Interviewer: The target is a lumazine-binding protein from Stappia indica, or one domain of it: MSAQLQESYRQVAAAAEAYAIAFHQGDTDELGRLFLPDCKLQFVEDGALRCFAASDWIDLVGSRASAAEQGHAPDFRLASLELAGPDCAAVTIEMTSPPNRFRDVLHLLRIDGTWRIVAKAFHRDLAG

The starting nanobody, numbered sequentially like the target, is: QVQLQESGGGLVQAGGSLKLSCTASGLTSSIQGLGWFRQIARKKREFVASIWIADGEINYLDSVKGRFIISRDDAKNTLYLQMNSLKPEDTAVYYCAALAEERSGNVVYFLIYWGQGTQVTVSS

This is the structural model for those sequences.
């Protein structure tokens, strides 16, 4: 693996972990730095596609108690990471934010030297 | 289409109180939550308070807990924010917000509707 590929891998993993930590904490400033504001977050529920713009979703996150405020420890893992070149990546991340368990598929692009989340699709279950 | 109109802003001395109102019309969408946000000059808009329709959950920004009270009057389609013990740092434009579900074909969009804002100025 070239030094450039190793560095890209580390940067994408760090961005995905920063996302999971920011979501756990309800850190809307950090979420706003990680996501493109108009990118789409999508999931299927009750037989329908459901869709947020990231900016609206971030405001929603900030308007409810975070998992950290509820006293939960962070609980996530990166399930997969694939580089599609020096500026494109896909990450699957599993997170528990009680009462929910999430499996997120993130697409990231490197824009002006910074990895940004440009799309999220996800699946949500009850965690027990 | 949801339309929101704030009122009740103004100038108040530190330690004073003010009550904001937000009247909703065009309620053809399923409203999931209602809230207040504020924008201090040259800063990002920040969350202040929310009330969620399905479970009745109420949340506050930590710095306003115990001073601000969100409430609603369903008969008047009106959301309120009672602001007590006001401080100069509460000076901001206050916005009413509604989270709606809107269906278009097979897609459900979650959209936040915003009022035009009302200025609150707290003098020292």
């Amino acid at each position: 693996m070239s030094a450039q590929l190793q560095e890209s891998y580390r940067q994408v993993a760090a961005a995905a972990e920063a996302y999971a930590i920011a979501f756990h904490q309800g850190d809307t400033d950090e979420l706003g730095r990680l996501f493109l504001p108009d990118c789409k977050l999508q999931f299927v529920e009750d037989g329908a596609l459901r869709c947020f713009a990231a900016s609206d979703w971030i405001d929603l996150v900030g308007s409810r108690a975070s998992a950290a405020e509820q006293g939960h420890a962070p609980d996530f893992r990166l399930a997969s990471l694939e580089l599609a070149g020096p500026d494109c990546a896909a990450v699957t991340i599993e997170m528990t934010s009680p009462p929910n368990r999430f499996r997120d598929v993130l697409h990231l692009l490197r824009i002006d030297g910074t990895w940004r989340i440009v799309a999220k699709a996800f699946h949500r279950d009850l965690a027990g | 289409q949801v339309q929101l109109q704030e009122s009740g802003g103004g100038l108040v001395q530190a330690g004073g109180s003010l009550k904001l109102s937000c009247t909703a019309s065009g309620l053809t969408s399923s409203i999931q939550g209602l809230g207040w946000f504020r924008q201090i000059a040259r800063k990002k808009r920040e969350f202040v308070a929310s009330i969620w329709i399905a479970d009745g959950e109420i949340n506050y920004l930590d710095s306003v807990k115990g001073r601000f009270i969100i409430s609603r009057d369903d008969a008047k389609n009106t959301l309120y924010l009672q602001m007590n013990s006001l401080k100069p740092e509460d000076t901001a434009v206050y916005y009413c917000a509604a989270l709606a579900e809107e269906r278009s074909g097979n897609v459900v969009y979650f959209l936040i509707y915003w009022g035009q804002g009302t200025q609150v100025t707290v003098s020292s």

How does it sit?

Designer: Structures and changes in binding are all computed here, not measured. CDR3 pairs backbone to backbone with the target's strand at L49 and C51, and binder F110 rests against target F43, R50 and F52. CDR2 covers target L60 to A65. Binder D55 and E57 form salt bridges with target R64, and binder E101 with target R50.

Interviewer: Is D55W with F110S tolerated without loss of affinity?

Designer: No, predicted affinity falls. Binder W55 gives up the salt bridge to target R64, while S110 keeps its backbone bond but no longer reaches target F43 or R50. Either loss could be responsible. The start remains the reference, the design to beat.

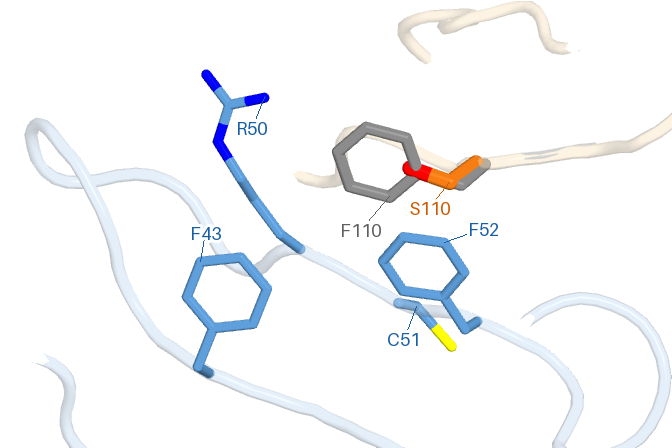
F110S beside target F43, R50, C51 and F52, with the old side chain gray, the new one orange and target residues blue. Only one of the repeated predictions is pictured each time, with dashes for its possible hydrogen bonds; a bond that most other predictions lack is treated as absent in the text.

Interviewer: What verdict would you give S50F?

Designer: Favourable; predicted binding goes up, and this becomes the reference. The serine's hydrogen bond to the backbone of target S63 gives way to a ring lying against target L60 and S63. Binder W52 leaves L60 but gains a hydrogen bond to S63, so the benefit may come from the pair settling together.

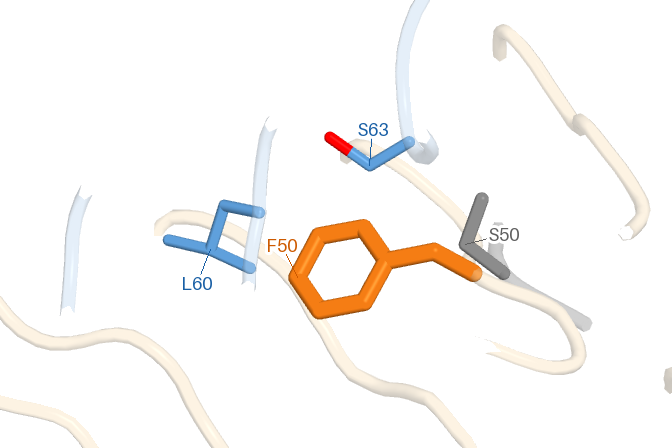
S50F with target L60 and S63.

Interviewer: Does E57Q with V107W outperform the reference?

Designer: No, it is predicted to do far worse. No reliable pose emerges. Glutamine removes a charge that paired with target R64, and tryptophan may be too bulky where valine met target L49.

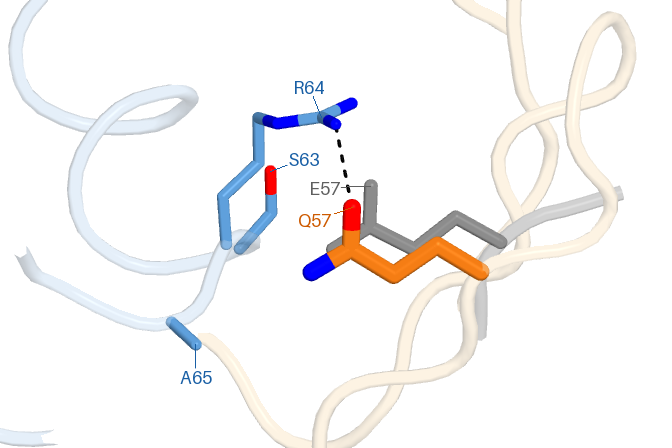
E57Q with target S63, R64 and A65.

Interviewer: Are N59A, V108Y and F110G tolerated together?

Designer: No, predicted affinity drops sharply, and the binder's placement is uncertain. Alanine cannot make binder N59's hydrogen bond to target G62, tyrosine enlarges a strand-pairing residue, and glycine removes the ring beside target F52.

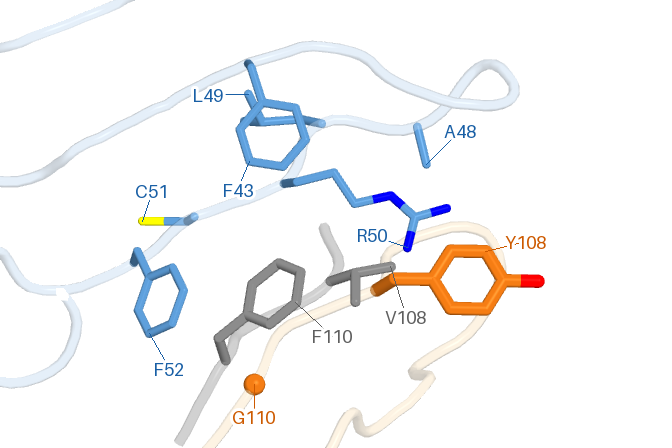
F110G and V108Y, laid onto the earlier pose, with target F43 and A48 to F52.

Interviewer: Your verdict on W52Y with N59E?

Designer: Strongly unfavourable in the prediction. Binder Y52 still hydrogen-bonds to target S63 but loses the bond to its backbone. Binder E59 loses the bond to target G62, plausibly because a carboxylate cannot donate hydrogen bonds as an amide can.

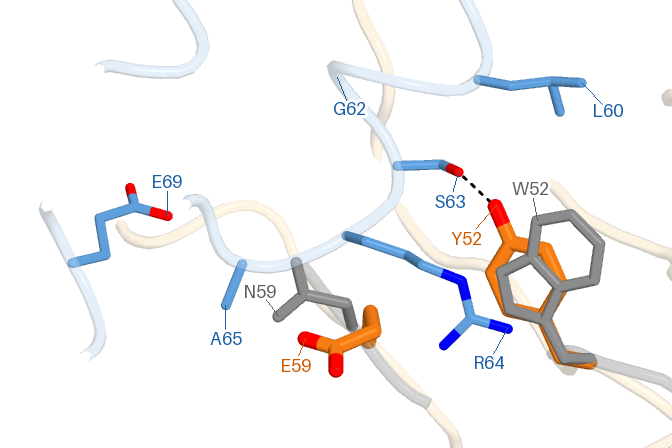
N59E and W52Y with target L60, G62 to A65 and E69.

Interviewer: Does E101V with I112N beat the reference?

Designer: No, it is expected to fall far short, and has no dependable pose. Valine cannot form the salt bridge to target R50, and asparagine puts a polar group where isoleucine lay against target D56 and L60.

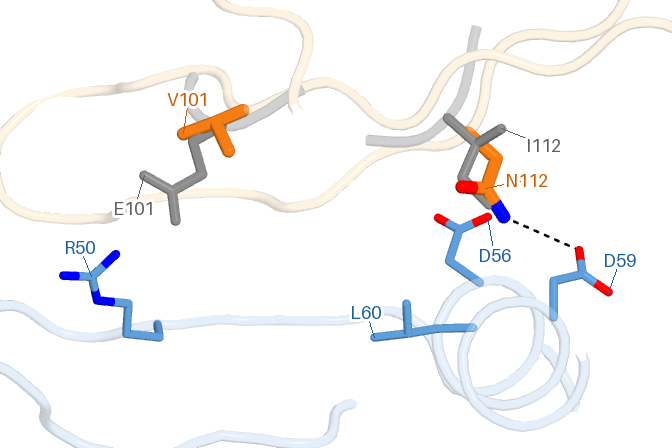
I112N and E101V with target R50, D56, D59 and L60.

Interviewer: Does affinity survive D55Y, F110W and L111V?

Designer: No, the predicted loss is large. The salt bridge from binder 55 to target R64 disappears again. W110 trades target F43 and R50 for L60, and V111 loses what was only a glancing contact with target D56.

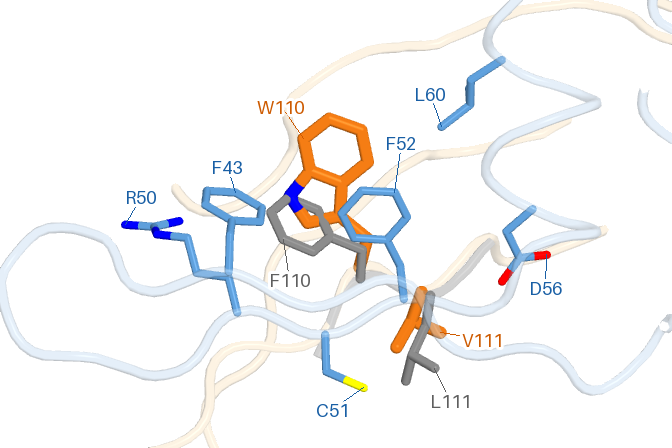
F110W and L111V with target F43, R50, C51, F52, D56 and L60.

Interviewer: How would you judge N59T with V107I?

Designer: Unfavourable; modelled binding goes far down. Binder T59 bonds to the backbone of target S63 instead of G62, and I107 still meets target L49. A few neighbouring contacts lapse, but these modest changes hardly explain such a fall.

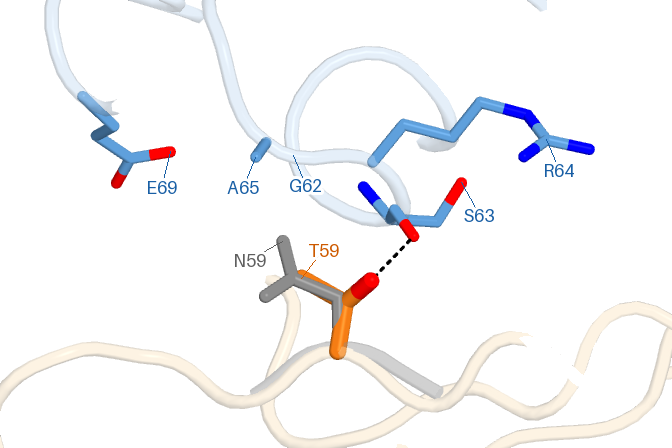
N59T with target G62 to A65 and E69.

Interviewer: Does N59T with V108R outperform the reference?

Designer: No, it is predicted to trail badly, with no trustworthy pose. Arginine puts a positive charge where valine lay against target R50, so repulsion is plausible, though N59T appears in the previous setback too.

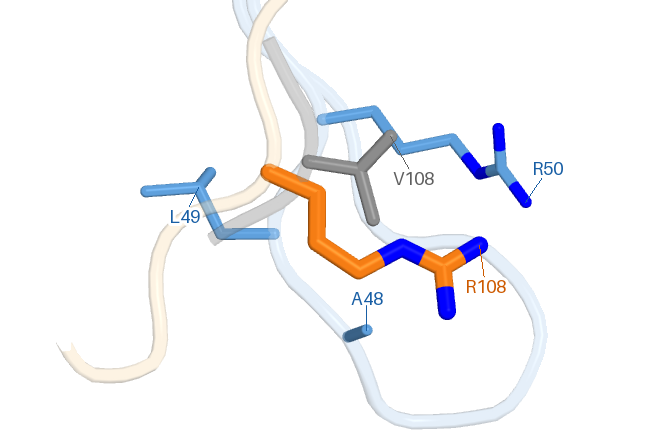
V108R with target A48, L49 and R50.

Interviewer: Is N106F with V108I tolerated?

Designer: Yes, predicted affinity even improves, and both are carried forward. Binder I108 keeps the strand pairing and the contact with target R50, and also reaches target A48. F106 only grazes target L49. The contacts point to isoleucine, a branched residue well suited to strands, but this trial cannot separate the two.

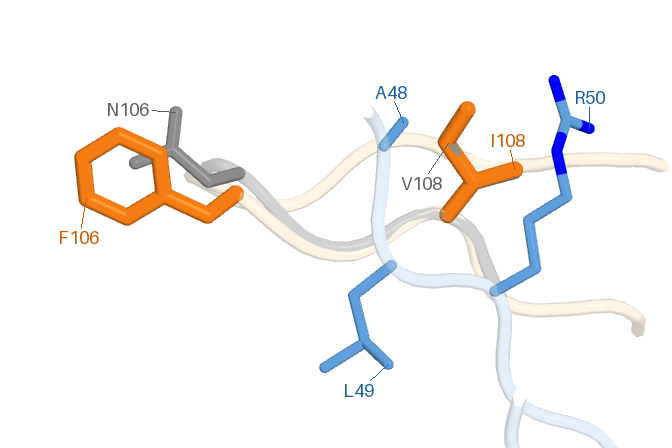
V108I and N106F with target A48, L49 and R50.

Interviewer: What is the verdict on F106L with I112L?

Designer: Neutral; computed binding is about flat, so the reference stays. Binder L106 still grazes target L49, and L112 meets target D56 and L60 as isoleucine did. Both positions seem to accept another hydrophobic side chain.

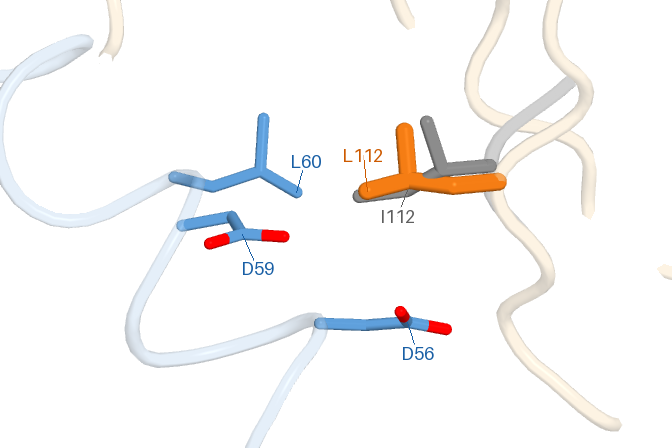
I112L with target D56, D59 and L60.

Interviewer: Do W52F, F110G and L111R together surpass the reference?

Designer: No, they are predicted to do much worse. Binder F52 touches target L60, S63 and R64 but loses tryptophan's hydrogen bonds. G110 keeps only its backbone bond to target C51, R111 just brushes target D56, and binder D55 loses its salt bridge.

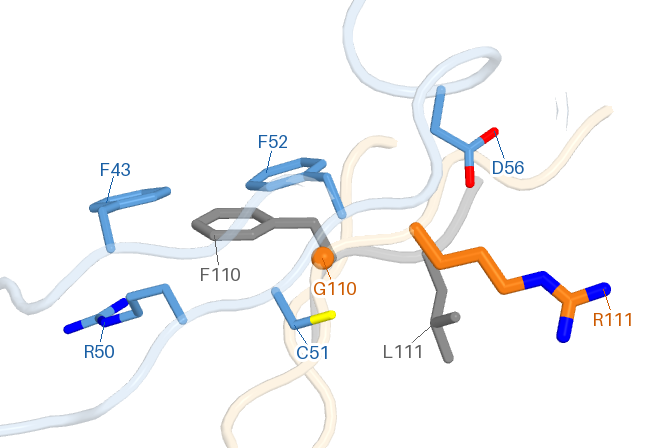
F110G and L111R with target F43, R50, C51, F52 and D56.

Interviewer: Is F110G tolerated alone?

Designer: No, predicted affinity falls steeply, and no convincing pose remains. This substitution could by itself account for the earlier setbacks containing it. Glycine removes the packing against target F43, R50 and F52, and probably loosens the paired strand.

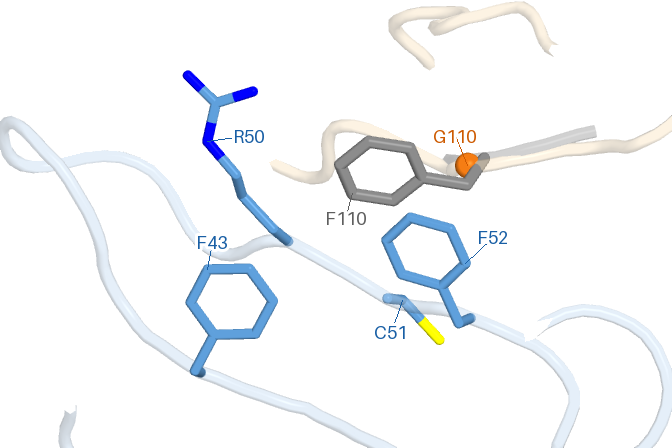
F110G with target F43, R50, C51 and F52.

Interviewer: How do you rate F50S with W52F?

Designer: Favourable; predicted binding rises, giving a new reference. The restored binder S50 bonds to the backbone of target S63 again, as does binder N59, while binder F52 takes over the contact with target L60. The two positions appear coupled, with either able to supply a ring for that leucine.

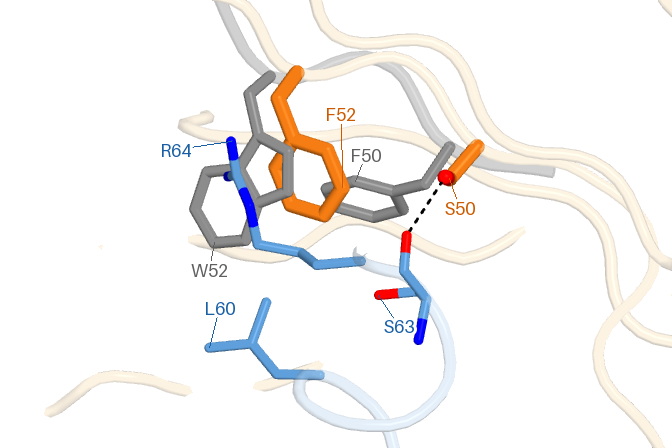
W52F and F50S with target L60, S63 and R64.

Interviewer: Does S50N with I108N and F110Y outperform the reference?

Designer: No, it is expected to bind far less well. The pose shifts. Binder N108 keeps the strand pairing but stops packing against target R50, and Y110 hydrogen-bonds to R50 but leaves target F43. N50 bonds to target S63 without the former backbone link, and binder D55 loses its salt bridge. The new polar contacts apparently do not compensate.

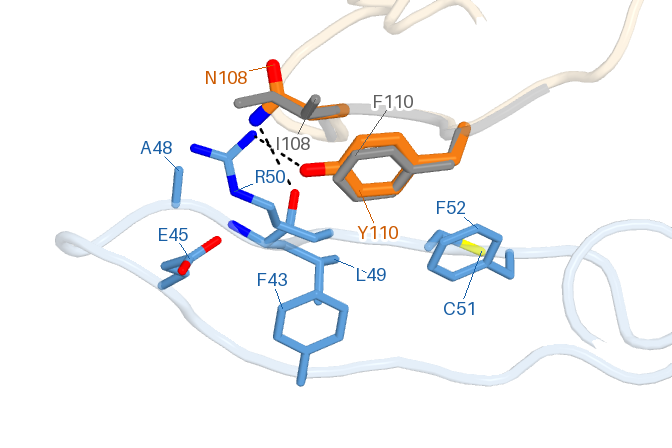
F110Y and I108N with target F43, E45 and A48 to F52.

Interviewer: Are F110M, L111R and I112W tolerated together?

Designer: Yes, and predicted affinity improves, so all are kept. Binder M110 retains target C51 and F52 while giving up F43 and R50, and R111 only skims target D56. Where isoleucine touched just D56, W112 spreads across target D56, D59 and L60 and hydrogen-bonds with D56. That broader contact may drive the gain, though no variant isolates it.

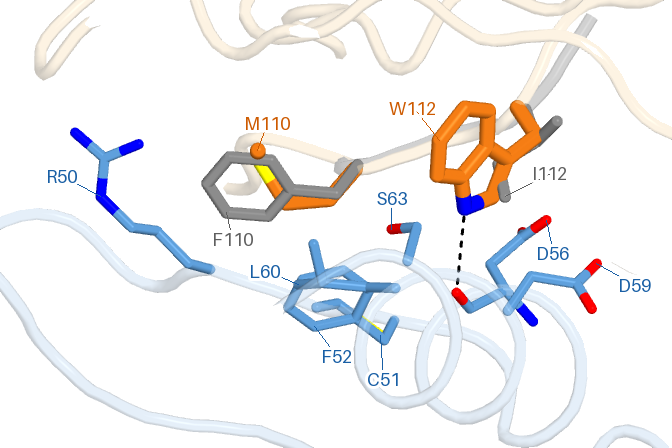
F110M and I112W with target R50, C51, F52, D56, D59, L60 and S63.

Interviewer: Which design is best overall?

Designer: That one, with a confidently modelled interface and far better predicted binding than the start. It carries W52F, N106F, V108I, F110M, L111R and I112W: QVQLQESGGGLVQAGGSLKLSCTASGLTSSIQGLGWFRQIARKKREFVASIFIADGEINYLDSVKGRFIISRDDAKNTLYLQMNSLKPEDTAVYYCAALAEERSGFVIYMRWYWGQGTQVTVSS

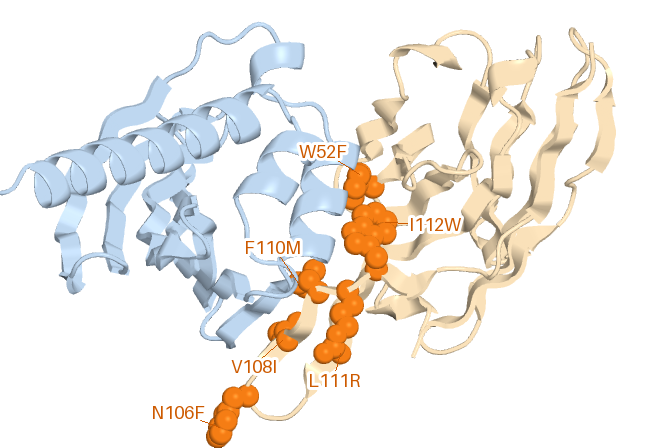
The final complex, with the target pale blue, the binder pale orange and side chains that differ from the start as orange spheres.

Interviewer: So what does this target want?

Designer: The predictions favour a CDR3 paired with target L49 and C51, with a branched hydrophobic residue at binder 108, phenylalanine or methionine at 110 against target F52, and tryptophan at 112 over target D56 to L60. In CDR2 they favour serine at 50 with phenylalanine at 52, covering target L60 and S63, and asparagine at 59 to bond with the target's backbone. The best design also keeps acids at binder 55 and 57 for target R64, and at 101 for target R50.

The clearest thing to avoid is glycine at binder 110. Removing those acids, replacing N59, enlarging V107, or putting polar or much larger residues at 108 also accompanies predicted losses, but only in combinations, so those warnings are less certain.